# Side-chain changes in a nanobody against a Bacillus cytoplasmic protein

Target, a cytoplasmic protein from Bacillus (possibly one domain of it): MKYDYKITKYEDVDSLKIELPKEIEIVATFLEDDIQGIPIKWWLQQIDEVLNNIKEYNEFQGNLCAVQVKKEENLLVDLYSNHDPNICKIETTELRDLIEIWGQVQKNV

Starting nanobody, numbered sequentially along the chain: AVQLQASGGGFVQPGGSLRLSCAASGFIKGLLYSGWFRQAPGKEREFVSSIGRTFGTTNYADSVKGRFTISRDNSKNTVYLQMNSLRAEDTATYYCAKEVFIRPGLSETYWGQGTQVTVSS

Here is the predicted structure of the unmutated complex.
């Protein structure tokens, strides 16, 4: 993993939190609020269609974040936040790895 | 419910131009793509063009590439189709459509009323 991360719980609920470096903190919003505890298969499929050369390009979103997928690099946009910047870049394989990690820790709750 | 209003159709000679507009009556949560389909008498509805909400990615049917241009104005919730070099085979009812994310693995398409485009001498 290129990026350090820390998994904790929110103090007043049984939901998980992921702490990520500032440059990719939009990914935390995506994992926590779009994926949440939902099985990760569909989300991984959107990325894997590009990594497996089924498509050269893909786009998808949840309720809060949109994701552009290219073979080497993804863009994430936080559609509703007032954060500046409201967009980040992350390597496609690193985003995939964070989604896998998120799915594993959700199973252990 | 959000309503989609398509306008801008009409009669035009071959080689002419028209610009279609599709306005939404309100905010659309989860919007993925806005686009245009067309249906000629006796034929199935066919895809014409689409534009992505967030990244602006455009797609065109092969039959319209280089002649039609899709665009949008986010401040007006409006999508446009500029149709140039029109041909008789472009004669159809044109429908605007918006694809909306519901949940992983599920999206829904909302349709506007059609606007008639007639290309004839």

All structures and effects on binding are computer predictions rather than measurements.

## Trial 1

The binder's Leu31, in CDR1, only grazes the target's Gln61. What does Leu31→Thr do?

The change is predicted to weaken binding, so the starting design remains the running best. The variant has no reliable pose. Threonine is smaller and more polar than leucine, so the loop may be missing some hydrophobic bulk.

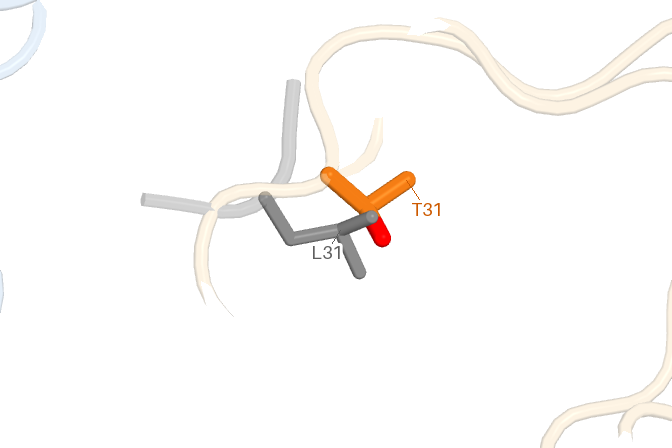
Leu31→Thr, with the old side chain in gray and the new one in orange; target residues, blue in the close-ups, are here too distant to be drawn. Only one of the repeated predictions is pictured each time, with dashes for its possible hydrogen bonds; only those that persist from model to model count as bonds in the text.

## Trial 2

In the binder's CDR3, Pro104 rests against the target's helical residues Trp42 and Trp43. How does Pro104→Trp fare?

It ranks worse and is dropped. No dependable pose emerges, but a plausible reading is that compact proline both fits against the tryptophans and stiffens the loop, which a bulky indole would do less well.

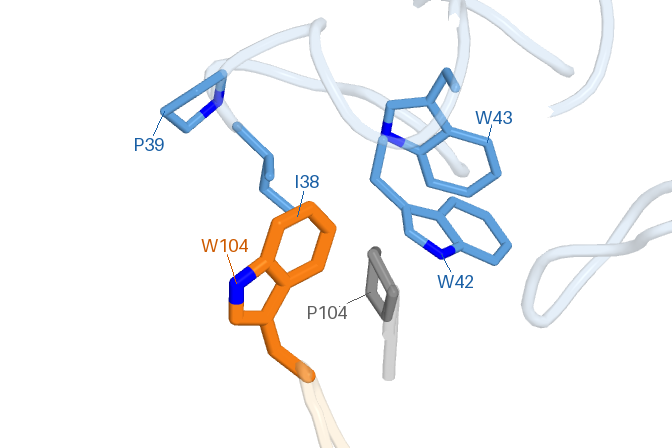
Pro104→Trp, laid onto the earlier design's pose, with the target's Ile38, Pro39, Trp42 and Trp43.

## Trial 3

The binder's next residue, Gly105, lightly brushes the target's Trp42. What follows from Gly105→Leu?

Leucine is expected to reduce affinity, and glycine stays. The complex cannot be modelled with confidence. Glycine allows backbone angles that other residues resist, and this part of CDR3 may need them.

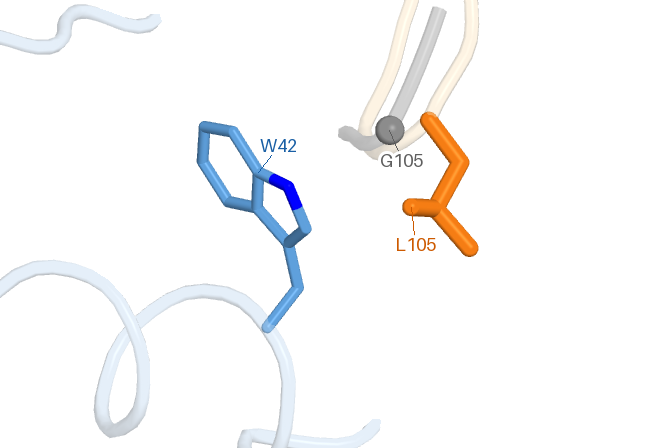
Gly105→Leu beside the target's Trp42.

## Trial 4

The binder's Leu31 lies just within reach of the target's Gln61. What is the effect of Leu31→Ile?

This change is predicted to strengthen binding, and the variant becomes the running best. Ile31 has no lasting contact with the target. Elsewhere, the binder's Pro104 gains packing against the target's Ile38, while its Thr54 loses the target's Leu79. These contacts do not clearly explain the gain. Isoleucine shares threonine's branching near the backbone but is hydrophobic, a combination that may help shape CDR1.

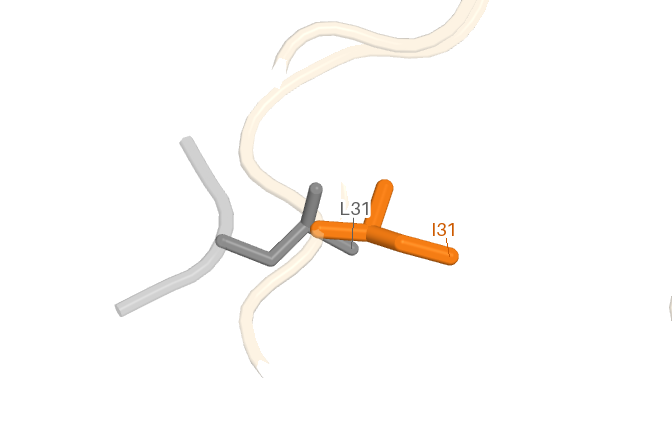
Leu31→Ile, with no target residue near enough to be drawn.

## Trial 5

Thr58, in the binder's CDR2, makes no consistent contact with the target. How does Thr58→Tyr compare with the running best?

It ranks better, and Tyr58 is carried forward with Ile31. The new ring lies against the target's loop residue Tyr57, probably covering surface that threonine cannot reach.

The binder's Tyr33 also trades its hydrogen bond to the target's Glu59 side chain for bonds to the target's Asn58 and Glu59 backbone, and now packs against that glutamate. Packing is lost between the binder's Thr54 and the target's Val77, and between the binder's Pro104 and the target's Trp42.

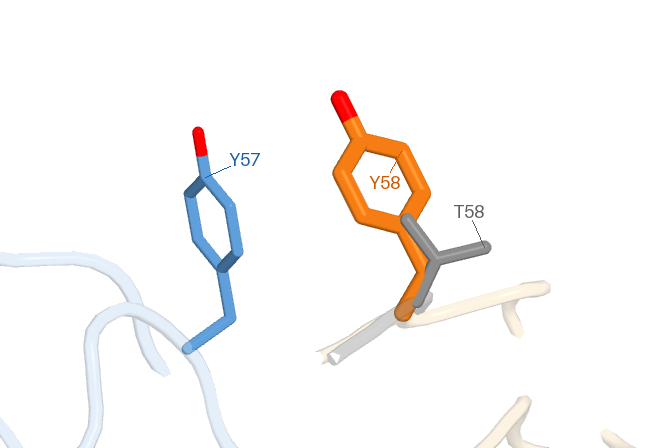
Thr58→Tyr beside the target's Tyr57, with the old binder laid onto the new pose.

## Trial 6

The binder's Thr54, in CDR2, hydrogen-bonds through its backbone to Glu59 on a target strand. What happens with Thr54→Asn?

The change is predicted to destabilize the complex greatly and is discarded. No trustworthy pose results. Asparagine has the same backbone groups, so the likely issue is side-chain shape: branched threonine may help hold the loop against the strand.

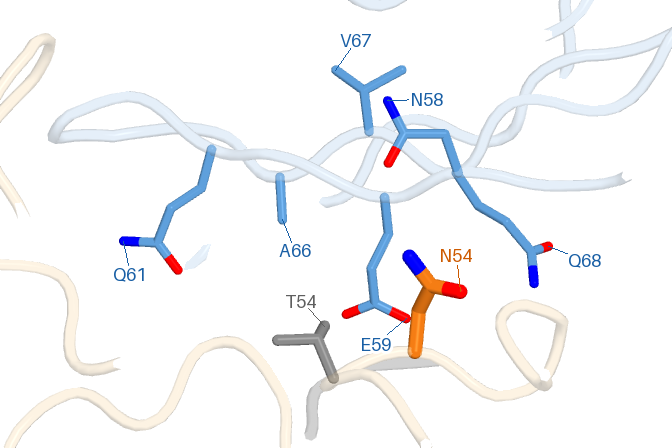
Thr54→Asn, laid onto the earlier pose, with target residues including Glu59, Gln61 and Ala66.

## Trial 7

Asn59, in the binder's CDR2, forms a hydrogen bond with the backbone of the target's Tyr57. What does Asn59→Ser do?

Serine is predicted to weaken binding, so asparagine is retained. Ser59 holds no steady contact, and the binder's Tyr33 loses its grip on the target's Asn58 and Glu59. The binder's Thr54, Thr57 and Pro104 gain contacts with the target's Val77, Tyr57 and Trp42, respectively, apparently without making up the loss. Serine is probably too short to reach the target's backbone.

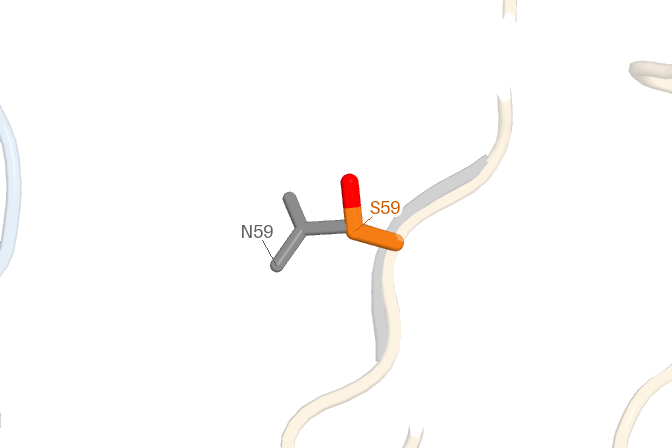
Asn59→Ser, with the old binder laid onto the new pose and no target residue close enough to be drawn.

## Trial 8

The binder's Asn59 still bonds to the main chain of the target's Tyr57. How does Asn59→Met turn out?

It ranks far worse, leaving the running best unchanged. Although the variant's placement is uncertain, methionine lacks the amide that makes this bond, and its extra length may be hard to accommodate.

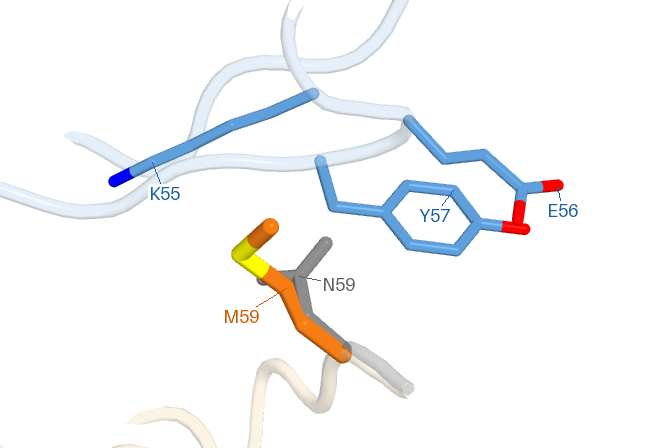
Asn59→Met, laid onto the earlier pose, with the target's Lys55, Glu56 and Tyr57.

## Trial 9

In CDR3, the binder's Phe101 lies against the target's Gln61 and Gly62. What comes of Phe101→Gln?

Glutamine is expected to reduce affinity sharply and is not kept. There is no reliable pose to inspect. The target's glycine leaves its backbone accessible, and a flat ring probably covers it better than a flexible polar chain.

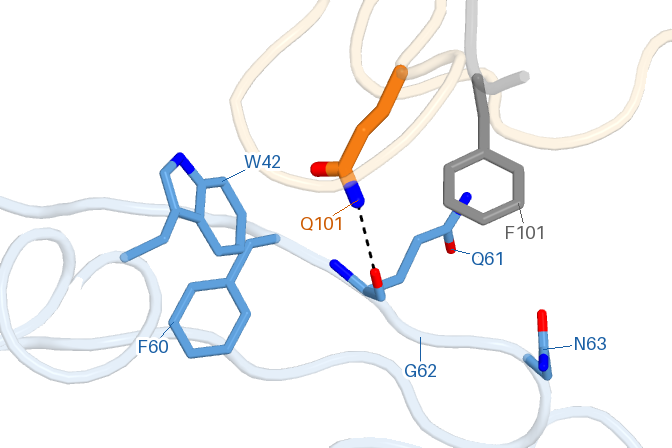
Phe101→Gln with the target's Trp42, Phe60, Gln61, Gly62 and Asn63.

## Trial 10

Phe101→Leu replaces the same binder ring, over the target's Gln61 and Gly62, with an aliphatic side chain. How does it rank?

It ranks far worse than the running best, which keeps Phe101. No convincing pose is found. Leucine is also nonpolar, so the result suggests that the ring's size or flatness matters beyond hydrophobicity.

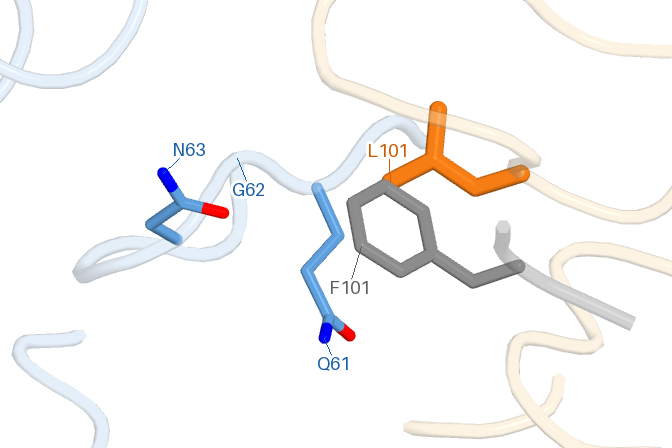
Phe101→Leu with the target's Gln61, Gly62 and Asn63.

## Trial 11

The binder's Phe55, in CDR2, nestles among the target's strand residues Glu59, Ala66, Val67, Gln68, Leu75 and Val77, and its backbone bonds to that Glu59. What is the effect of Phe55→Tyr?

The added hydroxyl is predicted to weaken binding greatly, and phenylalanine stays. The variant cannot be placed with confidence. In this largely nonpolar patch, the hydroxyl may lack either room or a hydrogen-bond partner.

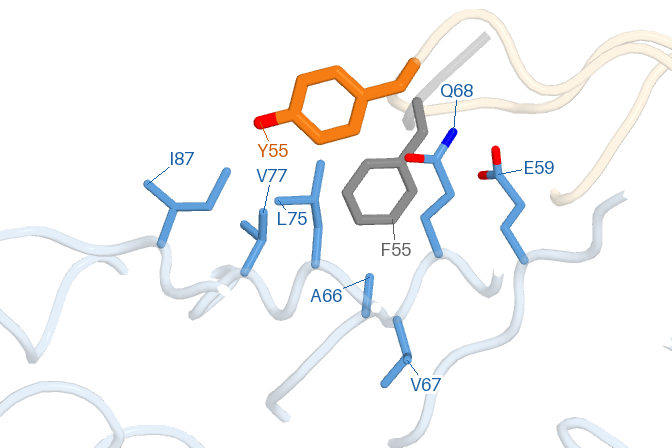
Phe55→Tyr, laid onto the earlier pose, with target residues including Ala66, Val67, Leu75, Val77 and Ile87.

## Trial 12

The binder's Phe101 covers the target's Gln61 and Gly62. What does Phe101→Ala do?

Alanine is predicted to destabilize the complex severely and is set aside. The pose is again uncertain. A methyl group can replace little of the ring's surface, and together with glutamine and leucine, it points to a need for a broad aromatic face.

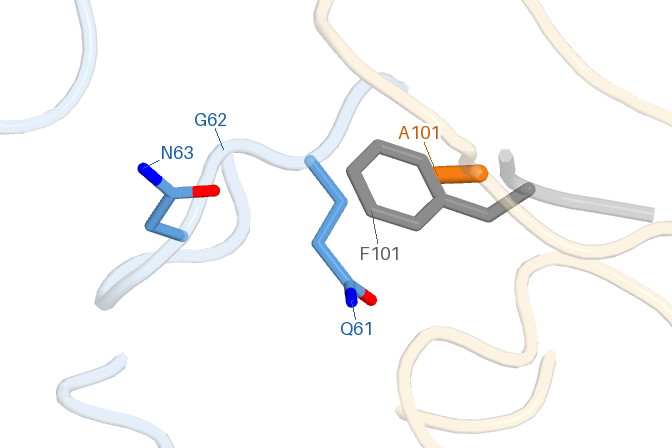
Phe101→Ala with the target's Gln61, Gly62 and Asn63.

## Trial 13

Gly56, in the binder's CDR2, makes only glancing contact with the target's Glu59. How does Gly56→Lys fare?

The variant ranks far worse and is dropped. It has no dependable pose. Lysine could in principle pair with glutamate, but a side chain here may crowd the target or distort the turn that presents the binder's Phe55.

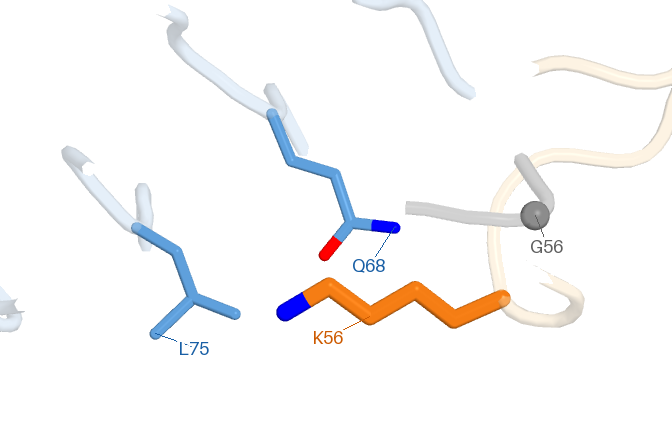
Gly56→Lys, laid onto the earlier pose, with the target's Gln68 and Leu75.

## Trial 14

In CDR1, the binder's Leu32 leans on the target's Gln61. What follows from Leu32→Arg?

Arginine is expected to enhance affinity, and it joins Ile31 and Tyr58 in the running best. Arg32 hydrogen-bonds to the target's Gln46, Asn58 and Glu59 backbone. Its long, donor-rich side chain thus links a helix and a strand of the target, which probably accounts for the gain.

The binder's Thr54 also gains a hydrogen bond to the target's Gln61. The binder's Phe101 and Pro104 both pick up the target's Trp42, the former giving up the target's Gln61 and the latter its Gly62 and Asn63.

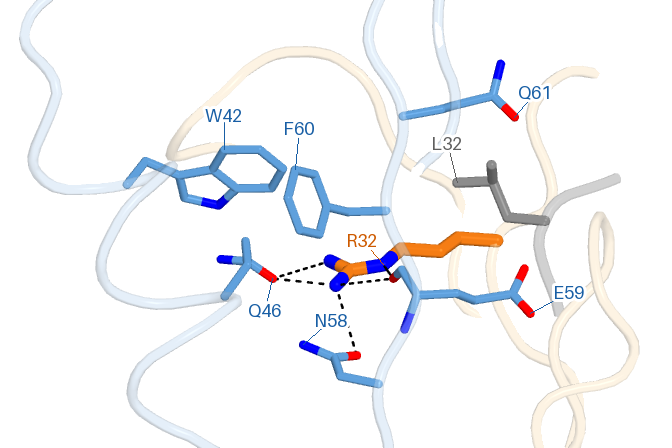
Leu32→Arg with the target's Trp42, Gln46, Asn58, Glu59, Phe60 and Gln61.

## Trial 15

The binder's Arg32 now bonds to the target's Gln46, Asn58 and Glu59 backbone. What happens with Arg32→Ile?

The change is predicted to weaken binding substantially, so arginine remains. Ile32 merely skims the target's Glu59, Phe60 and Gln61. The binder's Arg53, Thr54 and Asn59 also lose hydrogen bonds to the target's Glu59, Gln61 and Glu56, respectively.

Some packing is gained, by the binder's Thr54 against the target's Ala66 and by its Phe101 against the target's Gln61 and Gly62. This seems a poor exchange for the polar network.

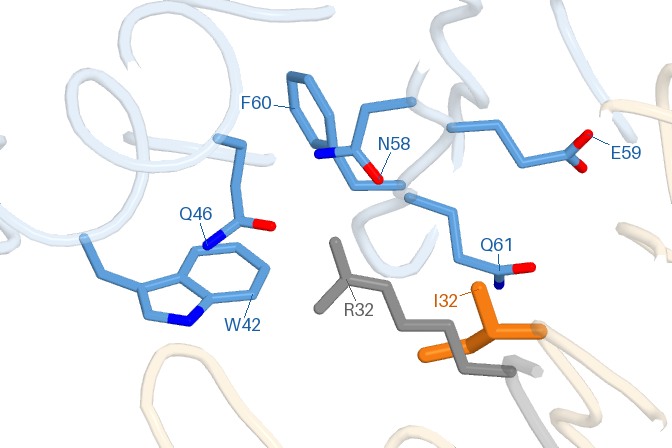
Arg32→Ile with the target's Trp42, Gln46, Asn58, Glu59, Phe60 and Gln61.

## Trial 16

Tyr33, in the binder's CDR1, hydrogen-bonds to the target's Asn58 and Glu59 backbone while lying against that glutamate. What does Tyr33→Arg do?

It is expected to reduce affinity greatly, and tyrosine is kept. No reliable pose emerges. Arginine can donate hydrogen bonds, but it probably cannot reproduce a rigid ring that packs while holding a hydroxyl in place.

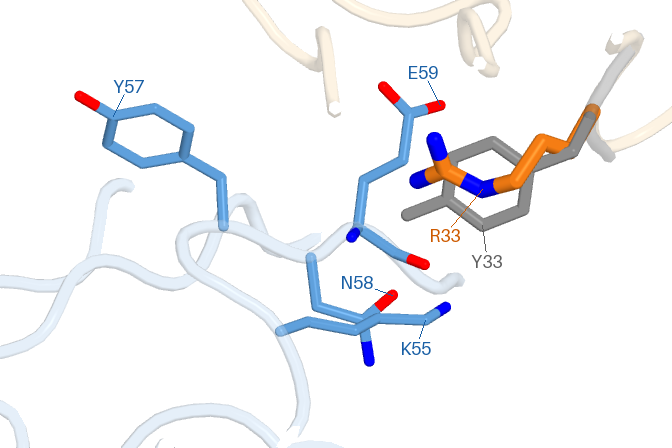
Tyr33→Arg, laid onto the earlier pose, with the target's Lys55, Tyr57, Asn58 and Glu59.

## Trial 17

In the running best, the binder's Asn59 bonds to the backbone of the target's Glu56 and Tyr57. How does Asn59→Tyr compare?

It ranks far worse and is not adopted. The binding geometry is unresolved, but the ring is probably too large to sit where the amide does. As with serine and methionine, the inference is that both reach and hydrogen bonding matter here.

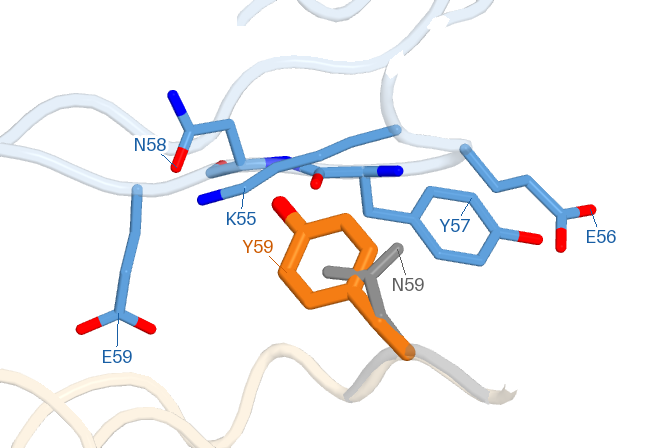
Asn59→Tyr, laid onto the earlier pose, with target residues including Lys55, Glu56 and Tyr57.

## The best design and what the target wants

The overall best carries Leu31→Ile/Leu32→Arg/Thr58→Tyr. It ranks far better than the start, and its interface is predicted with confidence.

Final sequence: AVQLQASGGGFVQPGGSLRLSCAASGFIKGIRYSGWFRQAPGKEREFVSSIGRTFGTYNYADSVKGRFTISRDNSKNTVYLQMNSLRAEDTATYYCAKEVFIRPGLSETYWGQGTQVTVSS

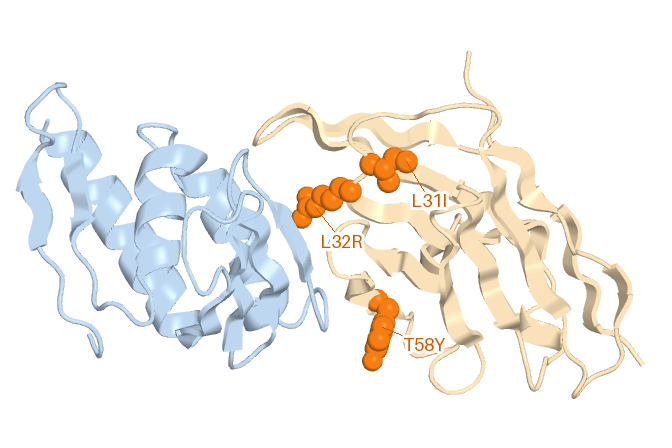
The whole final complex, with the target in pale blue, the binder in pale orange and the side chains that differ from the start as orange spheres.

The predictions favor a binder that hydrogen-bonds along the target's stretch from Glu56 to Gln61. This calls for a long donor at binder position 32 (arginine), a ring with a hydroxyl at 33 (tyrosine) and a short amide at 59 (asparagine). The backbones of the binder's Arg53, Thr54, Phe55 and Thr57 bond to the target's Glu59, and its framework Lys65 forms a salt bridge with the target's Glu56.

Around this network, they favor closely fitted nonpolar rings: the binder's Phe55 on the target's patch around Ala66, Val67, Leu75 and Val77, its Phe101 on the target's Trp42, and its Pro104 on the target's Trp42 and Trp43. Isoleucine is preferred at binder position 31 and tyrosine at 58, though neither is among the final interface contacts.

The changes to avoid in the binder, by these predictions, are a hydroxyl on Phe55, loss of the ring at 33 or 101, added bulk at Gly56, Pro104 or Gly105, threonine at 31, asparagine at 54, and swaps that give up the hydrogen bonds of Arg32 or Asn59.